# Side-chain swaps in a minibinder against a GGDEF domain-containing protein

The target is a GGDEF domain-containing protein from the Terrabacteria group.

Target sequence: MHGRLDPLTGLGSQASLQDLLADTIKREKPTAVALLDLDHFGAINRDFGREGGDRVLIAVAELLAGSFGRCCCFRLSGDAFAVLLEGASLEQAFLRMEQLRGLVAASPVAGELEDLPPIRLTAGVAQYPRDAKDADTLLHAADAALTTAKEAGRNQVALPPSDEMVLKACHYQAAMLRRLKALAEKEKKTESALLREALTDLLRKYDRIDPWEAP

Starting binder: MSELERKIERVRKVLEEIKEVAGVRILIFEDPDSKYPSYIIFLKDGRFILYFVKRSKLDKFEKYLRKKLEKLR

Predicted structure:
């Protein structure tokens, strides 16, 4: 029955997010999703108590609702939130989350606890159809981006890992490059294709502890 | 309306007189000894201030805000 709304904030629940996102993707409408965590919320609860922490959650929720519309904002658990941005490109969603991050960071907690640190958030953004073809995969991509942002130091917005080509330059032994060239000619492939194949093989070599993966 | 409710409302009205303020949400004052009764003060630039003030300090907070309002004019 319930589970559609978060009782503390009045935002949608995780179930509401999943239903809405699945519906949007079923209709093949482009959409972005942002997953957000408040940085160091455990410390906020220690410094403010549970009552103070709840007040922070309510304030953030109201800012989200005002910025994106209440029906597009969700509280998933504890200090985790989500925003659904129908019709947004990944870049548009990234910029809007960067604006939100700045607004939150510039929003003080004041009064009896004036020496408290500013509230910060970290976000991961993913976009359908760019990053996924269904709701579960899209949420996983956004969550992976969020995890990356947390590991990179928090207080930032991240995108999913990209398959885009990136220039990587390094030195090789001349003799090995001559052998690579000869192999490329023999196999009728480019040297670049063989280097990419070698990188794939190397990474697979280090992943070989998975008993279910065929060699 | 209780004396507490009148004090809370007077503070809200002073906050709303500040030109940078877009709106104020009053959070529940559940415990008279709590040090965390709160206002969410929404600013026109999109930020907020989450202000913690004890029930016993509401009159003092009102005076503070009125002095601040005079400076901002």
């Amino acid at each position: 029955m319930h589970g559609r709304l978060d009782p503390l904030t009045g935002l949608g629940s995780q179930a509401s997010l999943q239903d809405l996102l699945a519906d949007t993707i079923k209709r093949e409408k482009p959409t972005a999703v942002a997953l957000l965590d408040l940085d160091h919320f455990g410390a906020i609860n220690r410094d403010f108590g549970r009552e103070g922490g709840d007040r922070v959650l309510i304030a953030v929720a109201e800012l989200l609702a005002g910025s994106f519309g209440r029906c597009c904002c969700f509280r998933l658990s504890g200090d985790a939130f989500a925003v659904l941005l129908e019709g947004a490109s990944l870049e548009q969603a990234f910029l809007r989350m960067e604006q939100l991050r700045g607004l939150v960071a510039a929003s003080p907690v004041a009064g009896e606890l004036e020496d408290l640190p500013p509230i910060r958030l970290t976000a991961g953004v993913a976009q359908y159809p760019r990053d996924a073809k269904d709701a579960d995969t899209l949420l996983h991509a956004a969550d992976a981006a969020l995890t990356t942002a947390k590991e990179a130091g928090r207080n930032q917005v991240a995108l999913p890992p990209s398959d885009e080509m990136v220039l990587k330059a390094c030195h090789y032994q001349a003799a090995m490059l001559r052998r690579l060239k000869a192999l490329a000619e023999k196999e009728k492939k480019t040297e670049s294709a063989l280097l990419r194949e070698a990188l794939t093989d190397l990474l697979r070599k280090y992943d070989r502890i998975d008993p279910w993966e065929a060699p | 309306m209780s004396e507490l409710e009148r004090k809370i409302e007077r503070v809200r009205k002073v906050l709303e007189e500040i030109k940078e303020v877009a709106g104020v949400r009053i959070l529940i004052f559940e415990d008279p000894d709590s040090k965390y009764p709160s206002y969410i003060i929404f600013l026109k630039d999109g930020r907020f201030i989450l202000y913690f003030v004890k029930r016993s300090k509401l009159d003092k907070f009102e005076k503070y805000l009125r002095k601040k309002l005079e400076k901002l004019r």

All structures and outcomes here are computed predictions, and real binding may differ.

## 1. R55K

Swapping binder Arg55 for lysine leaves computed binding about level. Neither side chain makes a steady contact with the target from this loop, and both are positively charged. The starting design remains the best design so far.

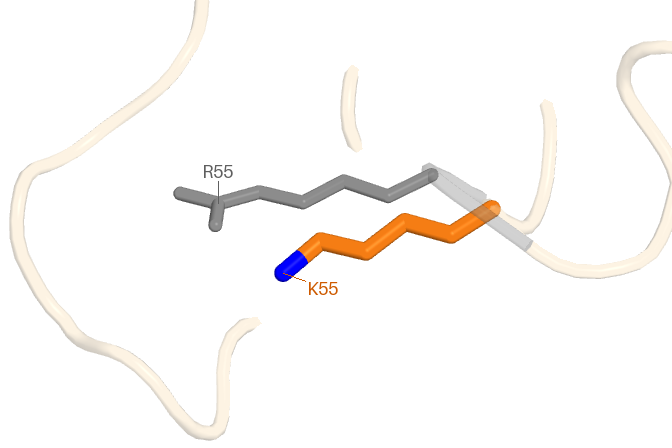
R55K, with no target residue near enough to draw; close-ups show the old side chain in gray, the new in orange and target residues in blue. Dashes in these pictures mark polar contacts in a single prediction; the text counts only contacts that most of the models share.

## 2. K60E

Glutamate in place of binder Lys60, in the second helix, brings a predicted loss. The lysine has no steady target contact, and the variant cannot be placed on the target with confidence. The contacts therefore do not explain the result, and Lys60 stays.

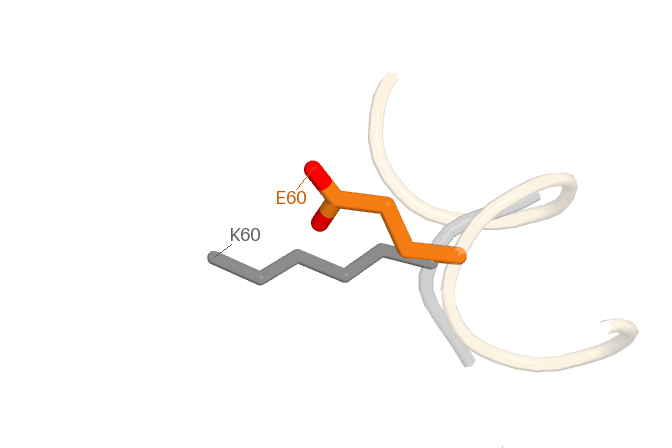
K60E, with no target residue close enough to appear.

## 3. Y51H

With histidine replacing binder Tyr51, computed binding goes up sharply. This position lies in the third strand, between residues whose backbones hydrogen-bond to the target's Pro108–Glu112 stretch. Tyrosine rests against target Ala110 and Gly111, whereas the smaller histidine only grazes Ala110.

Contacts appear elsewhere: binder Phe42 reaches target Ala59, and binder Arg47 reaches target Leu103 and Ser107. Less bulk at position 51 may let the sheet settle more comfortably against the target. This variant becomes the best design so far.

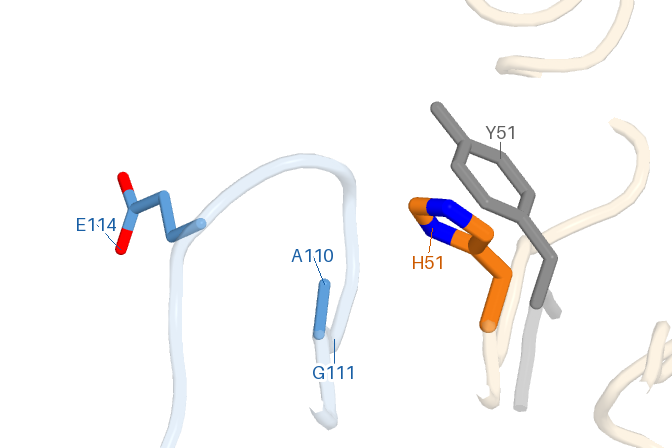
Y51H beside target Ala110, Gly111 and Glu114.

## 4. F52L

Changing binder Phe52 to leucine gives a predicted gain. Phenylalanine sits among target Phe48, Gly52, Arg55 and Val109. Leucine gives up Val109 but keeps the other three, along with the backbone hydrogen bonds to target Ala110 and Glu112.

Binder Lys35 gains a backbone hydrogen bond to target Glu51 and binder Ile40 meets target Ile58, while binder Phe42 leaves target Ala59. A smaller, more flexible hydrophobic side chain seems to suit this hollow. Leu52 is carried forward with His51.

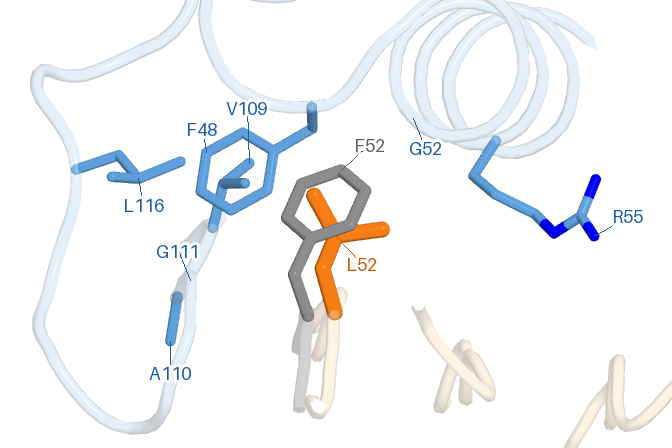
F52L among target residues including Phe48, Gly52, Arg55 and Val109.

## 5. R47N

The variant with asparagine for binder Arg47 is inferior by the score. Like arginine, asparagine hydrogen-bonds to the backbone of target Ala106 and lies against Ala106 and Ser107, and it also contacts Leu103.

Farther away, binder Tyr36 loses its hold on target Glu112 and binder Ile40 parts from target Ile58. Binder Lys54 gains a salt bridge to Glu112 and binder Tyr64 meets target Leu113, apparently without compensating. Arginine's length may help seat the whole binder, and it is retained.

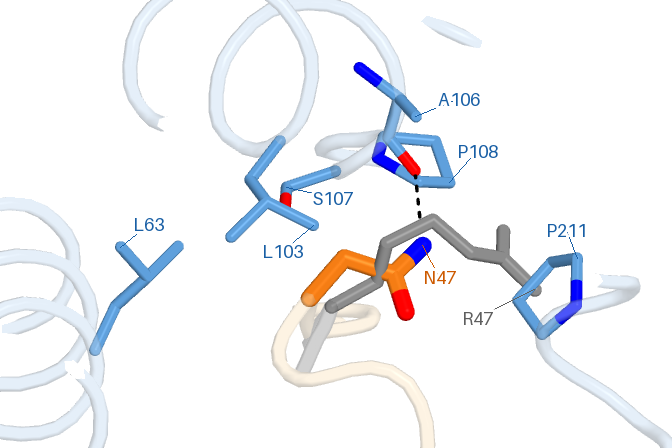
R47N with nearby target residues, including Leu103, Ala106 and Ser107.

## 6. K60E

Made now alongside His51 and Leu52, the swap of binder Lys60 to glutamate yields no appreciable predicted change. Either side chain leans on target Leu113, plausibly through its carbon stem, which would make charge unimportant to that contact. The same swap was a predicted loss in the starting design, so an outcome can depend on the rest of the sequence. Lys60 is kept.

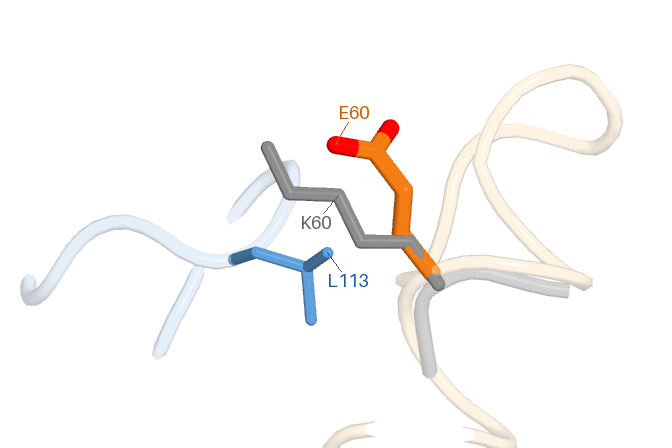
K60E next to target Leu113.

## 7. E20R

Computed binding holds steady when binder Glu20 becomes arginine. Neither residue makes a lasting target contact from the first helix, which probably explains why a charge reversal is tolerated. The swap is not adopted.

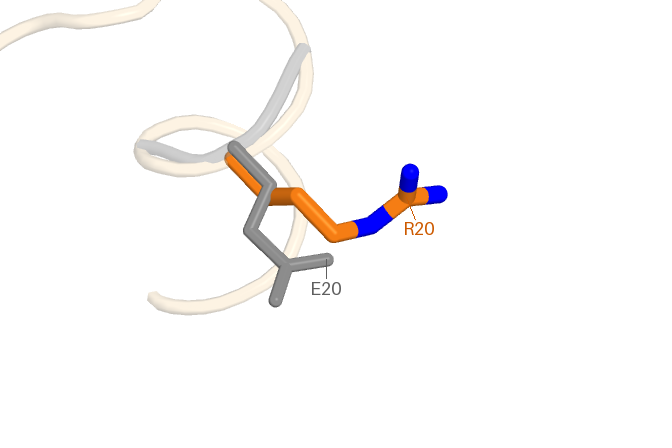
E20R, with no target residue within drawing range.

## 8. K57S

Serine at binder Lys57 causes a large predicted loss. This loop lysine only brushes target Glu112 and Leu113, yet the serine variant has no reliably modelled position on the target. A positive charge near Glu112 may help, or lysine may support the loop, but such light contacts do not account for the size of the effect. Lys57 stays.

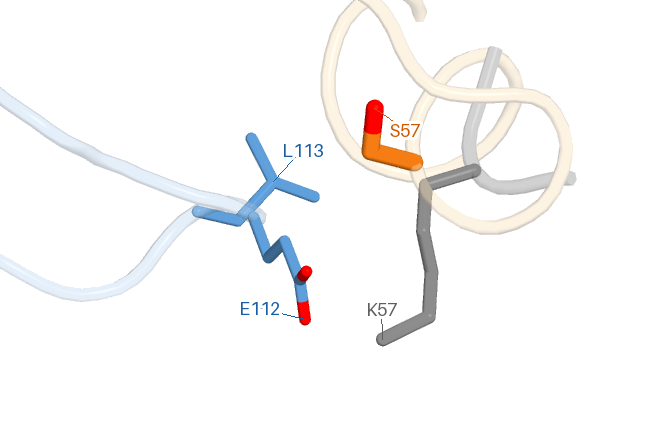
K57S near target Glu112 and Leu113, with the variant overlaid on the earlier design's pose.

## 9. K67R

Exchanging binder Lys67 for arginine is about neutral by the score. The swap preserves the charge at a site in the second helix where neither residue steadily engages the target. The best design so far is unchanged.

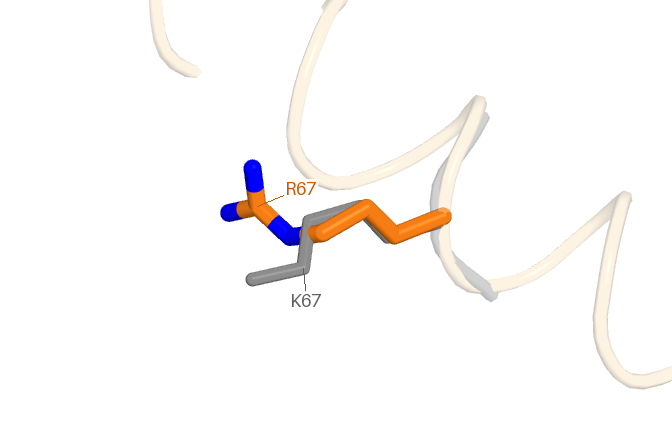
K67R, with no target residue near enough to show.

## 10. L27I

Isoleucine for binder Leu27 produces neither a clear predicted gain nor a loss. From the first strand, leucine lightly touches target Ile58 and Glu62, and isoleucine grazes only Glu62. Binder Ile40 also loses its contact with Ile58, so that contact alone appears dispensable. Leu27 remains.

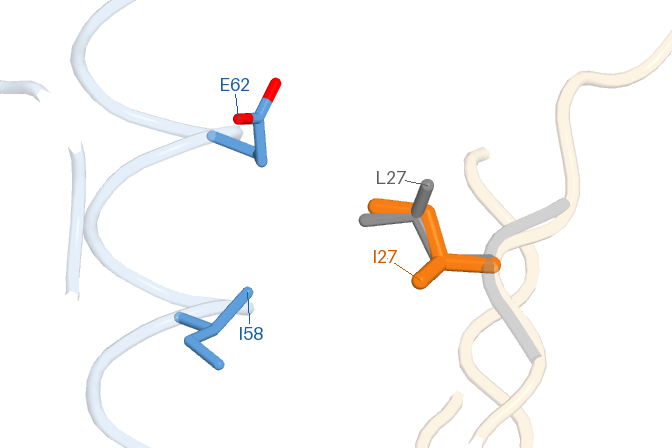
L27I facing target Ile58 and Glu62.

## 11. R47P

When proline replaces binder Arg47, computed binding goes down steeply. The hydrogen bond to target Ala106 and the contacts with Ala106 and Ser107 vanish, and the binder shifts on the target. Binder Tyr36 releases target Glu112, and binder Ile40 releases target Ile58.

Proline cannot donate a hydrogen bond and fits poorly within a strand, which may explain why it fares worse than asparagine. Arg47 is again retained.

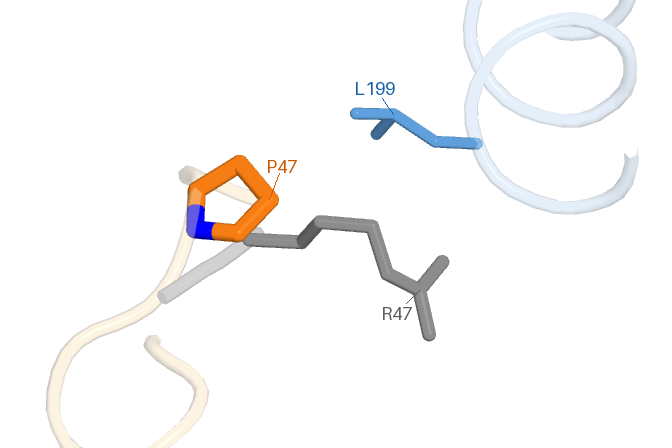
R47P with target Leu199, the old binder overlaid on the new pose.

## 12. L50F

The phenylalanine variant of binder Leu50 is far inferior by the score. Both side chains contact target Arg55, Val56 and Val109, and both residues form backbone hydrogen bonds with target Pro108 and Ala110.

The differences lie elsewhere. Binder Tyr36 and Ser38 gain hydrogen bonds to target Arg55, but Tyr36 loses target Glu112 and binder Ile40 loses target Ile58. The larger ring may crowd the groove between the target's helix and strand, displacing its neighbours. Leu50 stays.

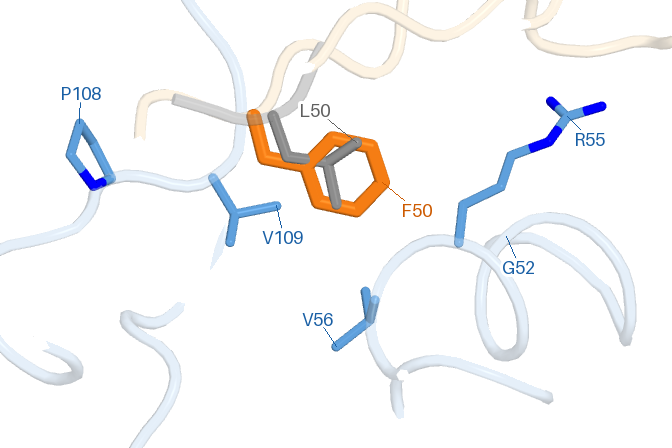
L50F amid target Gly52, Arg55, Val56, Pro108 and Val109.

## 13. Y36Q

A predicted loss follows the swap of binder Tyr36 to glutamine. Tyrosine extends from a loop to lie against target Phe48 and Glu112, hydrogen-bonding to the latter. Glutamine merely skims target Phe48, Glu51 and Gly52. Binder Arg47 also loses target Ser107, and binder Leu52 loses target Gly52.

The site seems to favor tyrosine's combination of a broad ring and a polar tip, so Tyr36 is kept.

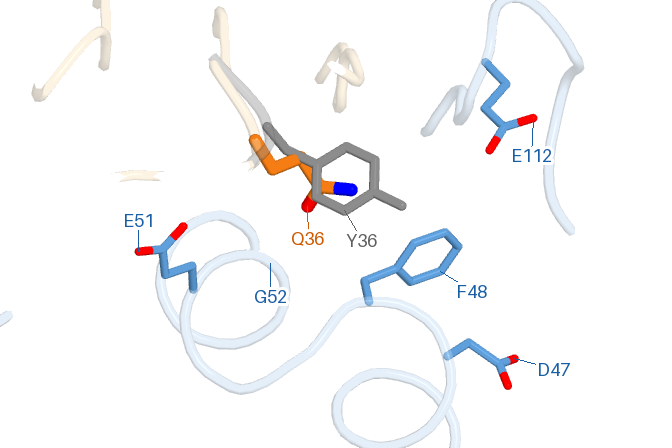
Y36Q near target Asp47, Phe48, Glu51, Gly52 and Glu112.

## 14. G46A

Alanine in place of binder Gly46 leaves computed binding essentially unchanged. Glycine sits just within reach of target Leu63 and Leu103. The added methyl group makes firmer contact with Leu103, while binder Arg47 slips off target Ser107. These small changes may offset each other, and Gly46 remains.

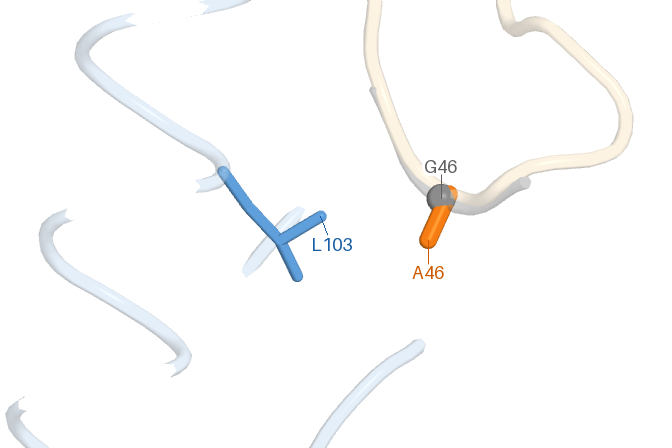
G46A beside target Leu103.

## 15. H51M

Swapping binder His51 for methionine sends computed binding far down. Methionine presses on target Ala110, which histidine only grazes. New contacts join binder Leu27, Phe29 and Lys57 to target Arg55, Glu51 and Leu113, respectively. However, binder Lys35 loses its backbone hydrogen bond to Glu51, and binder Tyr36 loses both its contact with target Phe48 and its hydrogen bond to target Glu112.

Tyrosine and methionine each contact Ala110 more fully than histidine, and each scores far worse. A compact polar ring may fit better here, so His51 stays.

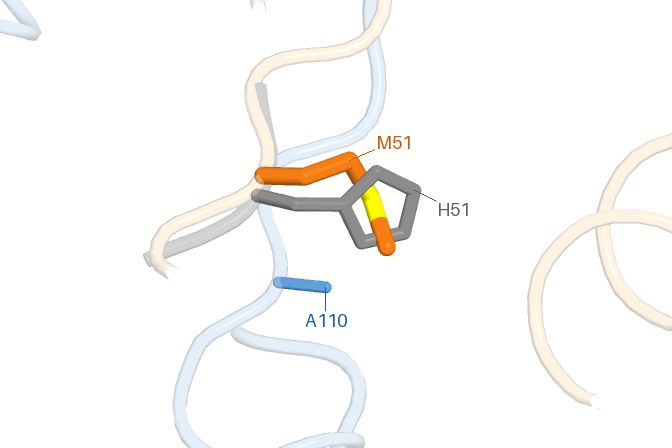
H51M beside target Ala110.

## The resulting design

The best design overall is Y51H/F52L. It is far superior to the start by the score, and its interface is predicted with confidence.

Final binder: MSELERKIERVRKVLEEIKEVAGVRILIFEDPDSKYPSYIIFLKDGRFILHLVKRSKLDKFEKYLRKKLEKLR

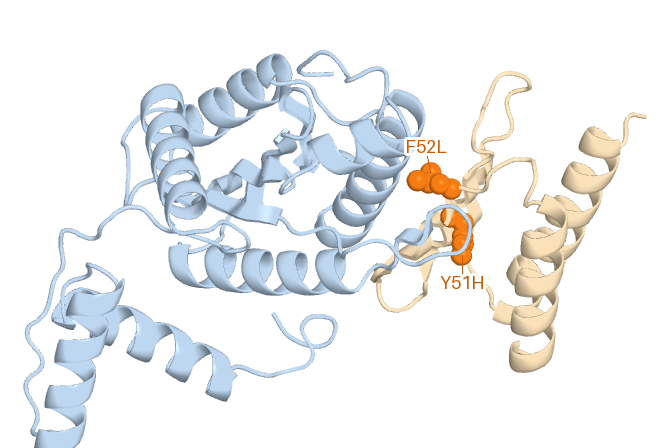
The final complex, with the target in pale blue, the binder in pale orange and the changed side chains as orange spheres.

## What this target wants

The predictions favor a binder strand that pairs with target Pro108–Glu112 through the backbones of binder residues 50 and 52. Leucine is preferred to phenylalanine at both positions, facing the target's helix. Between them, histidine is preferred to tyrosine or methionine.

Flanking this core, the predictions favor binder Arg47 at target Ala106 and Ser107, Tyr36 bridging target Phe48 and Glu112, and Lys57 near target Glu112. Binder Phe48 and Ile40 supply hydrophobic contact around target Ala59, and binder Arg25 forms a salt bridge with target Glu62, although none of these three is varied.

The changes to avoid are aromatic bulk at binder positions 50 and 52, proline or asparagine at 47, glutamine at 36 and serine at 57. The swaps tried at the outlying positions 20, 55 and 67 make little predicted difference.